# Mutations in a minibinder against Pseudomonas aeruginosa XerC

The target was the Tyr recombinase domain of the tyrosine recombinase XerC from Pseudomonas aeruginosa.

Target sequence: KLPRTLDADRALQLLDGAVEDDFIARRDQALLELFYSSGLRLSELVGLDLEWLDLKEGLVRVRGKGNKVRELPVGKAARQALEAWLPLRAQAAPEDGAVFIGRGGKRLTPRAIQLRVRQAGVRELGQHLHPHMLRHSFASHLLESSGDLRAVQELLGHADIATTQIYTHLDFQHLASVYD

Starting binder sequence: DDDEEEERRVERLLEISARFFARLRRRFPDGDDDDKDDLEDLENLLFRFRIMFNRAKRAGDDFDDALFYLRFFLRRYERLARR

In silico complex, binder last:
Amino acid sequence: KLPRTLDADRALQLLDGAVEDDFIARRDQALLELFYSSGLRLSELVGLDLEWLDLKEGLVRVRGKGNKVRELPVGKAARQALEAWLPLRAQAAPEDGAVFIGRGGKRLTPRAIQLRVRQAGVRELGQHLHPHMLRHSFASHLLESSGDLRAVQELLGHADIATTQIYTHLDFQHLASVYD
Amino acid sequence: DDDEEEERRVERLLEISARFFARLRRRFPDGDDDDKDDLEDLENLLFRFRIMFNRAKRAGDDFDDALFYLRFFLRRYERLARR
């Protein structure tokens, strides 16, 4: 069964359009960018408050099933879009801490967000979008067929990954042995 | 040049990560709903790693965003792999 997904190039087509400097345009751009950047579930985006968003560190914390909190990264483009949105948000006298609000200061409903995503998809891509498509684009079969043990060994032979500030408990040599 | 070498390196890290996810997923064929949710979250991080890589490549930008996402993927992968 073909899943309804959005590939990376079409997702970038959605996000790279010109953005008008107004309340709705900045809000919707920030919403789309954050969905794409962090892969939030719809309910997590609806419930997102400012206190869970750390743009300086590029992190967002969300509460999932069982009230478990997890941290997700927020990429540069999403941080920039949120930085453009938040001053306009503040001017609308928000009723609570919700990151995404309407002009009246009220937290957007799940249906309102679904409508905005759908309208952006029709406008930019000529197709209907649902928020889960931004979350699950290209997910199930990413690179499953591209395995090459030699490529893994070559990468591990260039093990200066520490210069990229990547922390991992997994030594890449151990990762290669687990894969075999 | 250095940018092309880094691009190839990050692309290979993505390939390795995808293989480790696929192997980990096979360890939970009868997993409960919590296991399935955790695997979905991990797959999402892997996918976001790919997305940030493609975005940087397209923009001619550095791969710091992509490598930031890789850190989150590896941390979450390790926690789940220890089960």

All structures were predicted, and every effect on binding was judged computationally from the modelled interface, not measured.

1. The first design carried E11R + R50I + I51L. In the starting binder, E11 had no stable contact, R50 grazed target L142 and L143, and I51 lay against target Y36. The modelled interface improved greatly, and this design became the incumbent. In a shifted pose, R11 brushed target L156 and H158, I50 brushed target A139, and L51 stayed on target Y36. Removing a charge beside leucines may have helped, but no mutation was tested alone.

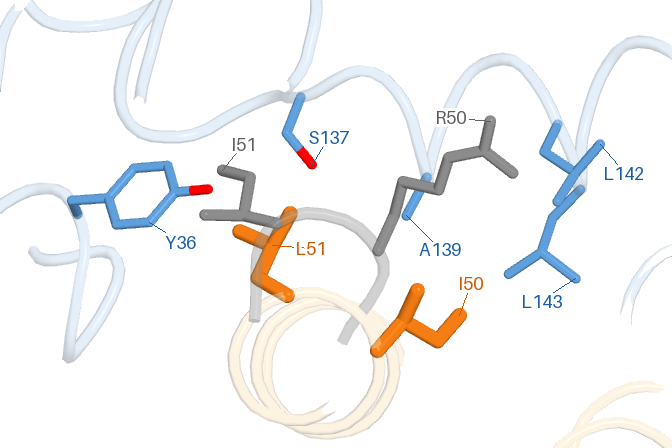
R50I + I51L near target Y36, A139, L142 and L143, with old side chains gray, new ones orange and target residues blue. Each close-up shows one of several predicted models, with close polar atoms joined by dashes; only those that persist from model to model count as bonds in the text.

2. D41H + N54E replaced an aspartate salt-bridged to target R41 and R70 and an asparagine with no stable contact. The design ranked worse than the incumbent. The binder adopted a different pose, with H41 hydrogen-bonded to both arginines and E54 against target T5. The rearrangement made the cause hard to assign.

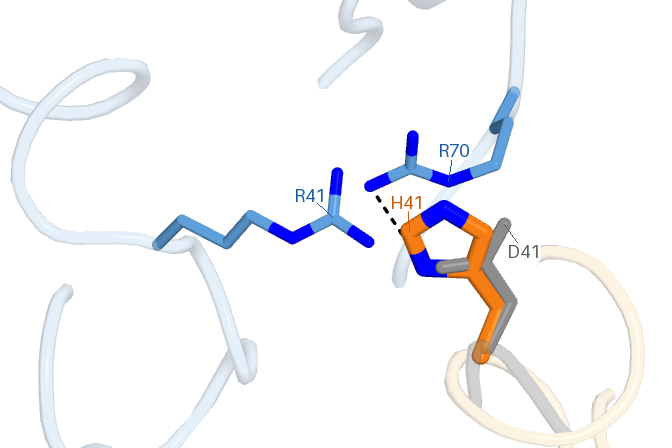
D41H with target R41 and R70, the old binder overlaid on the new pose.

3. In E40D + E78W, the original E40 formed salt bridges with target R41 and R135, while E78 had no regular partner. Predicted binding was essentially unchanged, and the incumbent stayed. The shorter D40 lost both bridges and W78 met target H174, so the bridges were either dispensable or offset by new contacts.

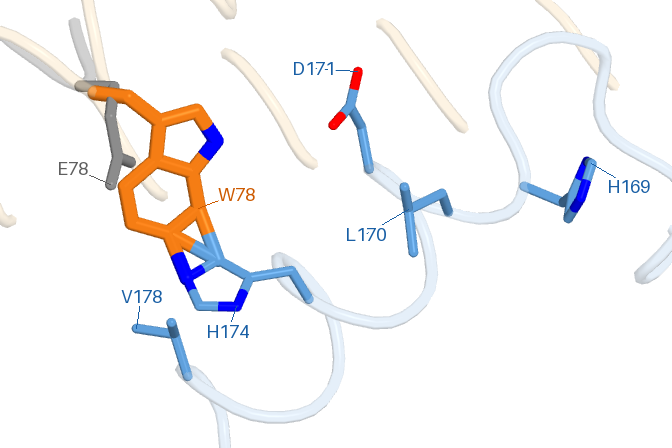
E78W among target H169, L170, D171, H174 and V178.

4. I16L + F47Y + R48V altered I16, which touched target Y167, F47, which touched target A139 and S140, and R48, which hydrogen-bonded to the target backbone at Y36, L134 and R135. Predicted affinity decreased sharply. L16 moved to target F172, Y47 bonded to the backbone of target L6, and V48 merely rested on target S37. Valine cannot replace arginine's side-chain hydrogen bonds, a plausible but unisolated cause.

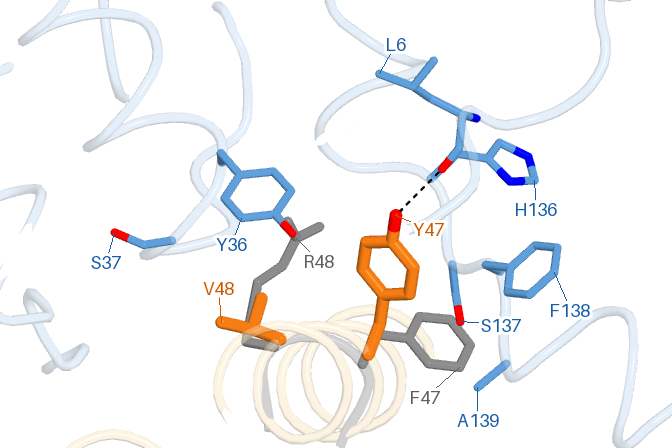
R48V + F47Y with target L6, Y36, S37, S137 and F138.

5. D41W + L74T removed the aspartate paired with target R41 and R70 and a leucine contacting target F172 and L175. The design scored about level with the incumbent and was not kept. W41 lay along target R70 and E71, while T74 made no lasting contact. A negative charge at binder position 41 therefore appeared not to be essential.

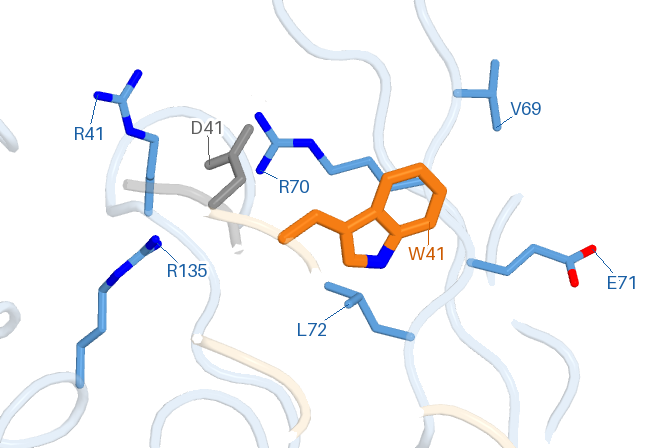
D41W beside target R41, R70 and E71.

6. Before Y69N + R76N, Y69 hydrogen-bonded to target S37, P73 and G75, and R76 bonded to the backbone of target E71 near the like-charged target R70. Predicted binding was about the same, so the incumbent remained. N69 touched only target P73, and N76 disengaged. Relief of repulsion may have balanced the lost bonds, or those bonds contributed little.

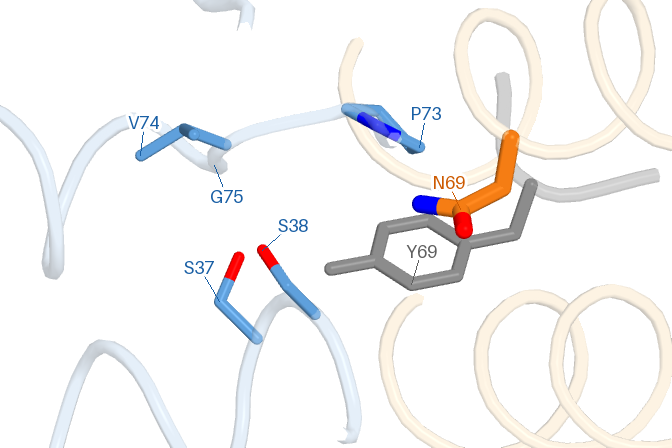
Y69N with target S37, P73 and G75.

7. R23N + F47Q + R48Q changed a residue skimming target T164 and T168, the phenylalanine on target A139 and S140, and the backbone-binding arginine. The modelled interface deteriorated. N23 lost contact, Q47 only grazed the target, and Q48 touched target S38 without the former hydrogen bonds. As in design 4, this suggested a role for binder R48, although position 47 again changed with it.

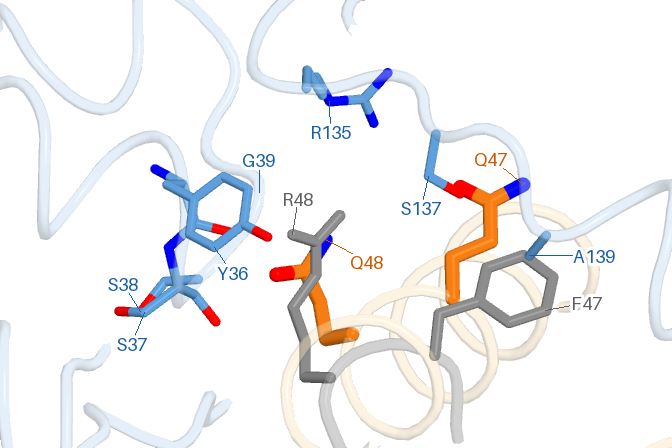
R48Q + F47Q near target Y36, S38, R135 and A139.

8. R11E + L13F reverted the arginine near target L156 and H158 and enlarged a leucine lying against target L175 and Y179. The design scored below the incumbent. E11 had no stable partner, whereas F13 reached target L156, Y167, L170, F172 and L175. That broader packing may not have repaid the loss of binder R11 or, as the pose moved, of contacts with target K65 and K68.

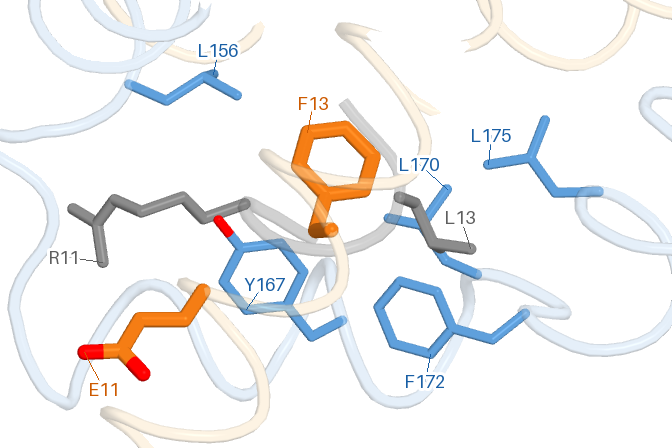
L13F + R11E with target L156, Y167, L170, F172 and L175, the old binder overlaid on the new pose.

9. D34E + F47I lengthened an aspartate that just reached target K68 and replaced the ring on target A139 and S140. Predicted affinity increased, and both mutations were carried forward. E34 formed a salt bridge with target K68, and I47 settled against target S140 and L143. The acid's extra reach, a better aliphatic fit, or both could account for the gain.

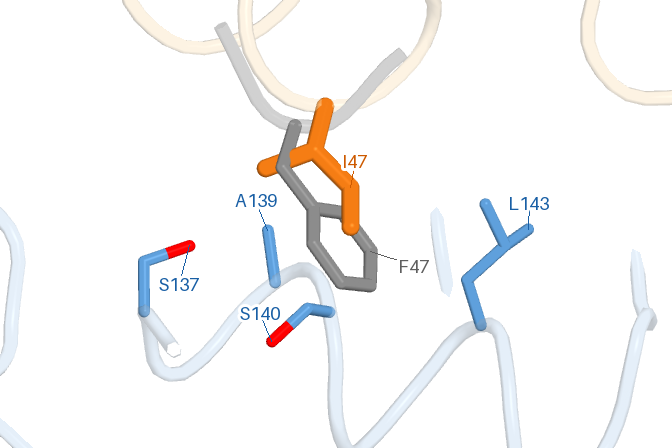
F47I with target S137, A139, S140 and L143.

10. E15A + A22E + F68H affected E15 on target L149 and Q153, A22 near target G147, and F68 on target G58 and P73. The ranking hardly moved, and the incumbent was retained. A15 met target V152, E22 met target L156, and H68 hydrogen-bonded to the backbone of target G58. The shifted pose seemingly traded contacts of similar value.

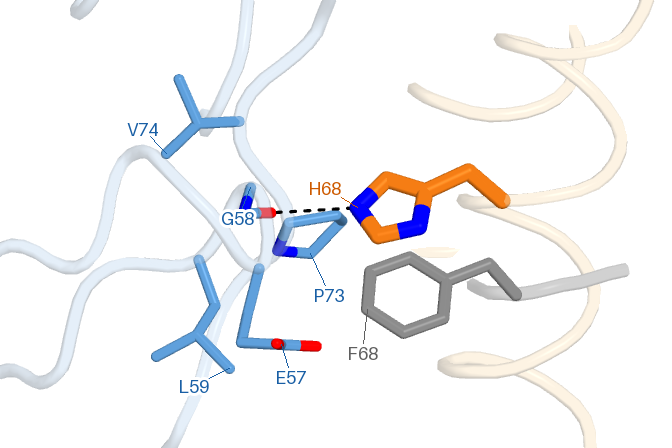
F68H beside target E57, G58, L59 and P73.

11. In L14I + R23E, the leucine had contacted target L156 and the arginine had no consistent partner. This design ranked better and became the incumbent. I14 still touched target L156, and E23 remained unengaged. The contacts did not explain the improvement.

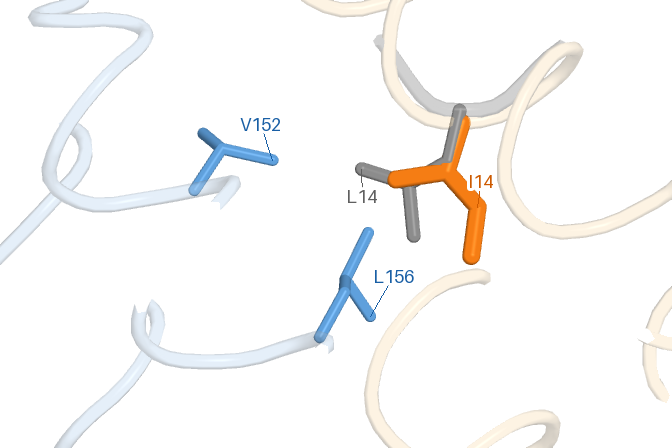
L14I with target V152 and L156.

12. D41H + N54E was applied to the new incumbent, in which D41 paired with target R41 and R70 and N54 skimmed target L155 and L156. Predicted binding was slightly reduced. H41 hydrogen-bonded to target R70, and E54 to target S137. Lost salt bridges alone were an insufficient explanation, since design 5 had tolerated tryptophan at binder position 41.

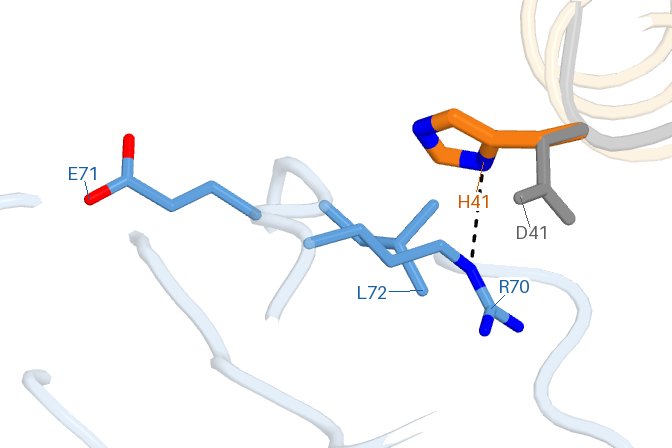
D41H with target R70, E71 and L72, the old binder overlaid on the new pose.

13. E15A + F21Y changed a glutamate in marginal contact with target L149 and Q153 and a phenylalanine with no stable contact. Predicted affinity held roughly steady, and neither mutation was kept. A15 sat against target V152 and L155, while Y21 stayed unengaged, suggesting that neither original side chain was critical.

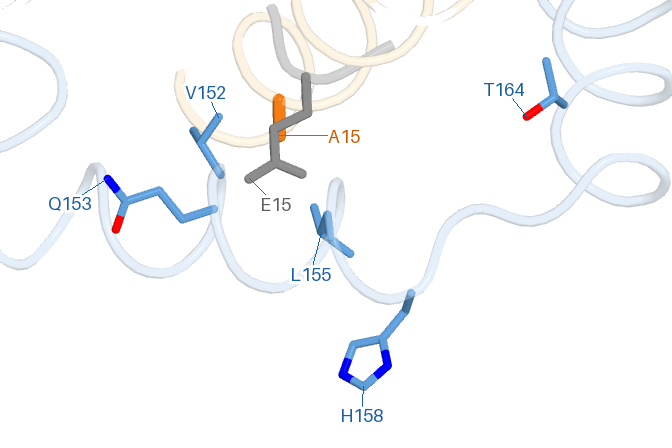
E15A near target V152, Q153 and L155.

14. R11E + I47F + Y69F replaced R11, now bonded to the backbone of target L156, I47 on target S140 and L143, and Y69, bonded to target S37 and G75. The design scored far below the incumbent. E11 lay near the like-charged target D148, F47 moved to target L134, F138 and H141, and F69 kept packing but lost the hydrogen bonds. Repulsion and a poorer fit at binder position 47 were plausible causes, given that design 6 had tolerated losing the tyrosine.

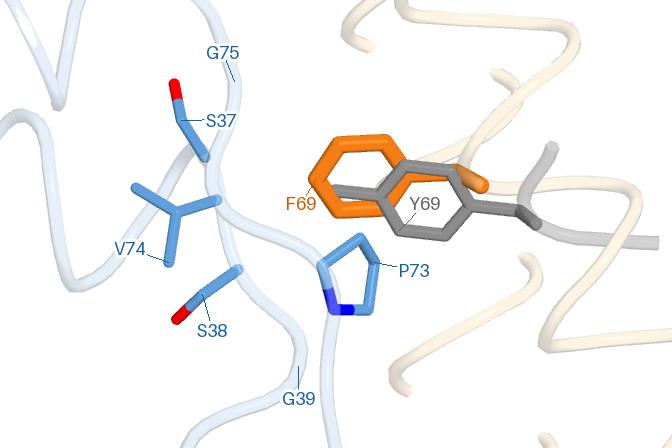
Y69F with target S37, S38, P73 and G75.

15. I47L + Y69L + E78L changed the same isoleucine and tyrosine, plus a glutamate grazing target H169 and Q173. Predicted binding was reduced. L47 contacted target L142, L69 contacted target S37, S38 and P73 without hydrogen bonds, and L78 contacted target F172. Hydrophobicity alone apparently did not substitute for the original shapes and polar groups, though the effects could not be separated.

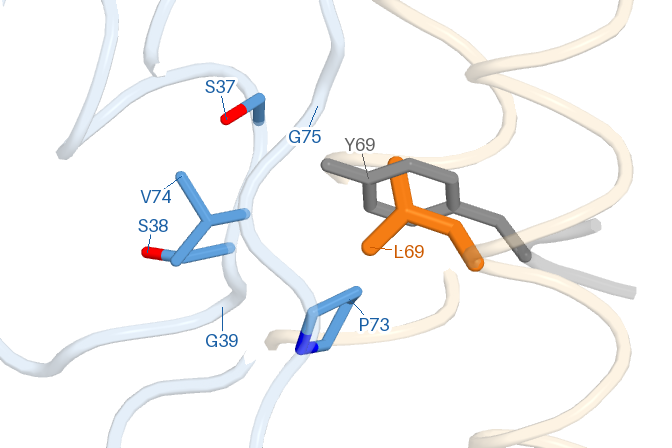
Y69L with target S37, S38, P73 and G75.

16. N54E + K57R altered two residues in light contact with target L156. Predicted binding was effectively unchanged, leaving the incumbent in place. E54 hydrogen-bonded to target S145, which R57 also brushed. Tolerance of E54 here hinted that D41H had been the costlier mutation in designs 2 and 12.

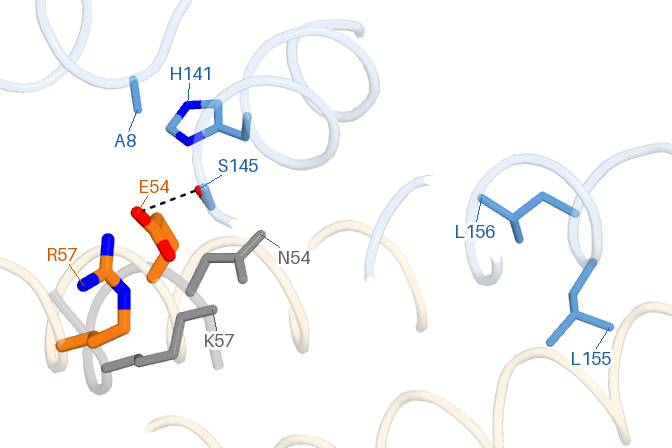
N54E + K57R near target S145, L155 and L156.

17. E15D + F20L shortened the glutamate near target L149 and Q153 and removed a ring nestled against target Y167, T168, H169 and F172. The design ranked alongside the incumbent and was not adopted. D15 bonded to target S146, while L20 made only glancing contacts. New hydrogen bonds in the shifted pose may have compensated for the lost packing.

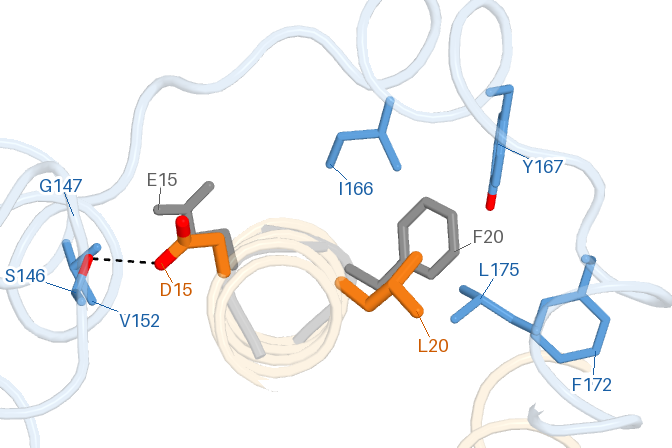
F20L + E15D with target S146, I166, Y167, F172 and L175.

18. N54E + A59R + F68H changed N54 near target L155 and L156, the unengaged A59, and F68 on target G58 and P73. The modelled interface improved slightly, and all three mutations were kept. In a shifted pose, E54 grazed target L12, R59 formed a salt bridge with target D16, and H68 bonded to the backbone of target G58. The bridge was a plausible contributor, as the other two mutations had appeared earlier without gains, but A59R was never tested alone.

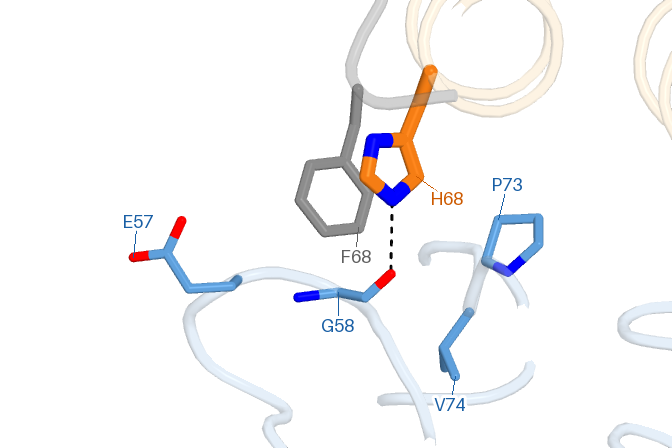
F68H with target E57, G58, P73 and V74.

Design 18 was the best overall and ranked far better than the start. It combined E11R + L14I + R23E + D34E + F47I + R50I + I51L + N54E + A59R + F68H.

Final binder sequence: DDDEEEERRVRRLIEISARFFAELRRRFPDGDDEDKDDLEDLENLLIRFILMFERAKRRGDDFDDALHYLRFFLRRYERLARR

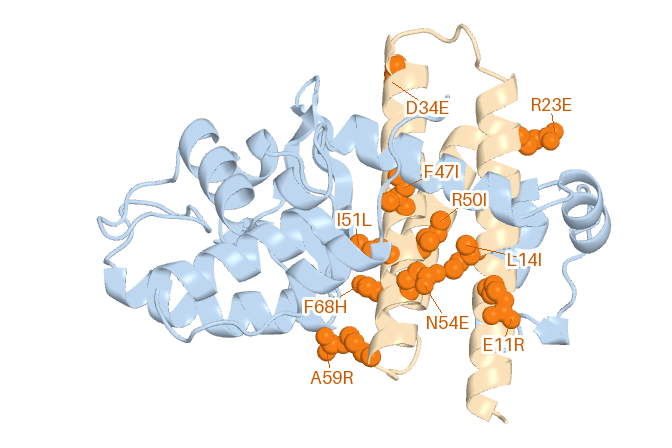
The final complex, with the target pale blue, the binder pale orange and side chains that differ from the start as orange spheres.

The final interface was confidently predicted and rested mainly on the binder's second and third helices. At its centre, the predictions favored arginine at binder position 48, donating hydrogen bonds to the target backbone around Y36. They favored aliphatic side chains around it: isoleucines at 47 and 50 against target F138, and leucine at 51 against target L12. Complementary charges flanked this core, with binder E34, D37 and D41 facing target K68, K65 and the R41/R70 pair, and binder R55 and R59 facing target D16. Binder Y69 and F72 covered the area around target P73, although binder D37, R55 and F72 were never varied.

The predictions disfavored designs with glutamate at binder position 11, histidine at 41, a replacement for R48, or phenylalanine or leucine in place of I47 alongside a nonpolar replacement for Y69. Binder positions 15, 20, 21 and 40 appeared more tolerant. Because mutations always came in groups and the pose often moved, these preferences apply most securely to the combinations tested.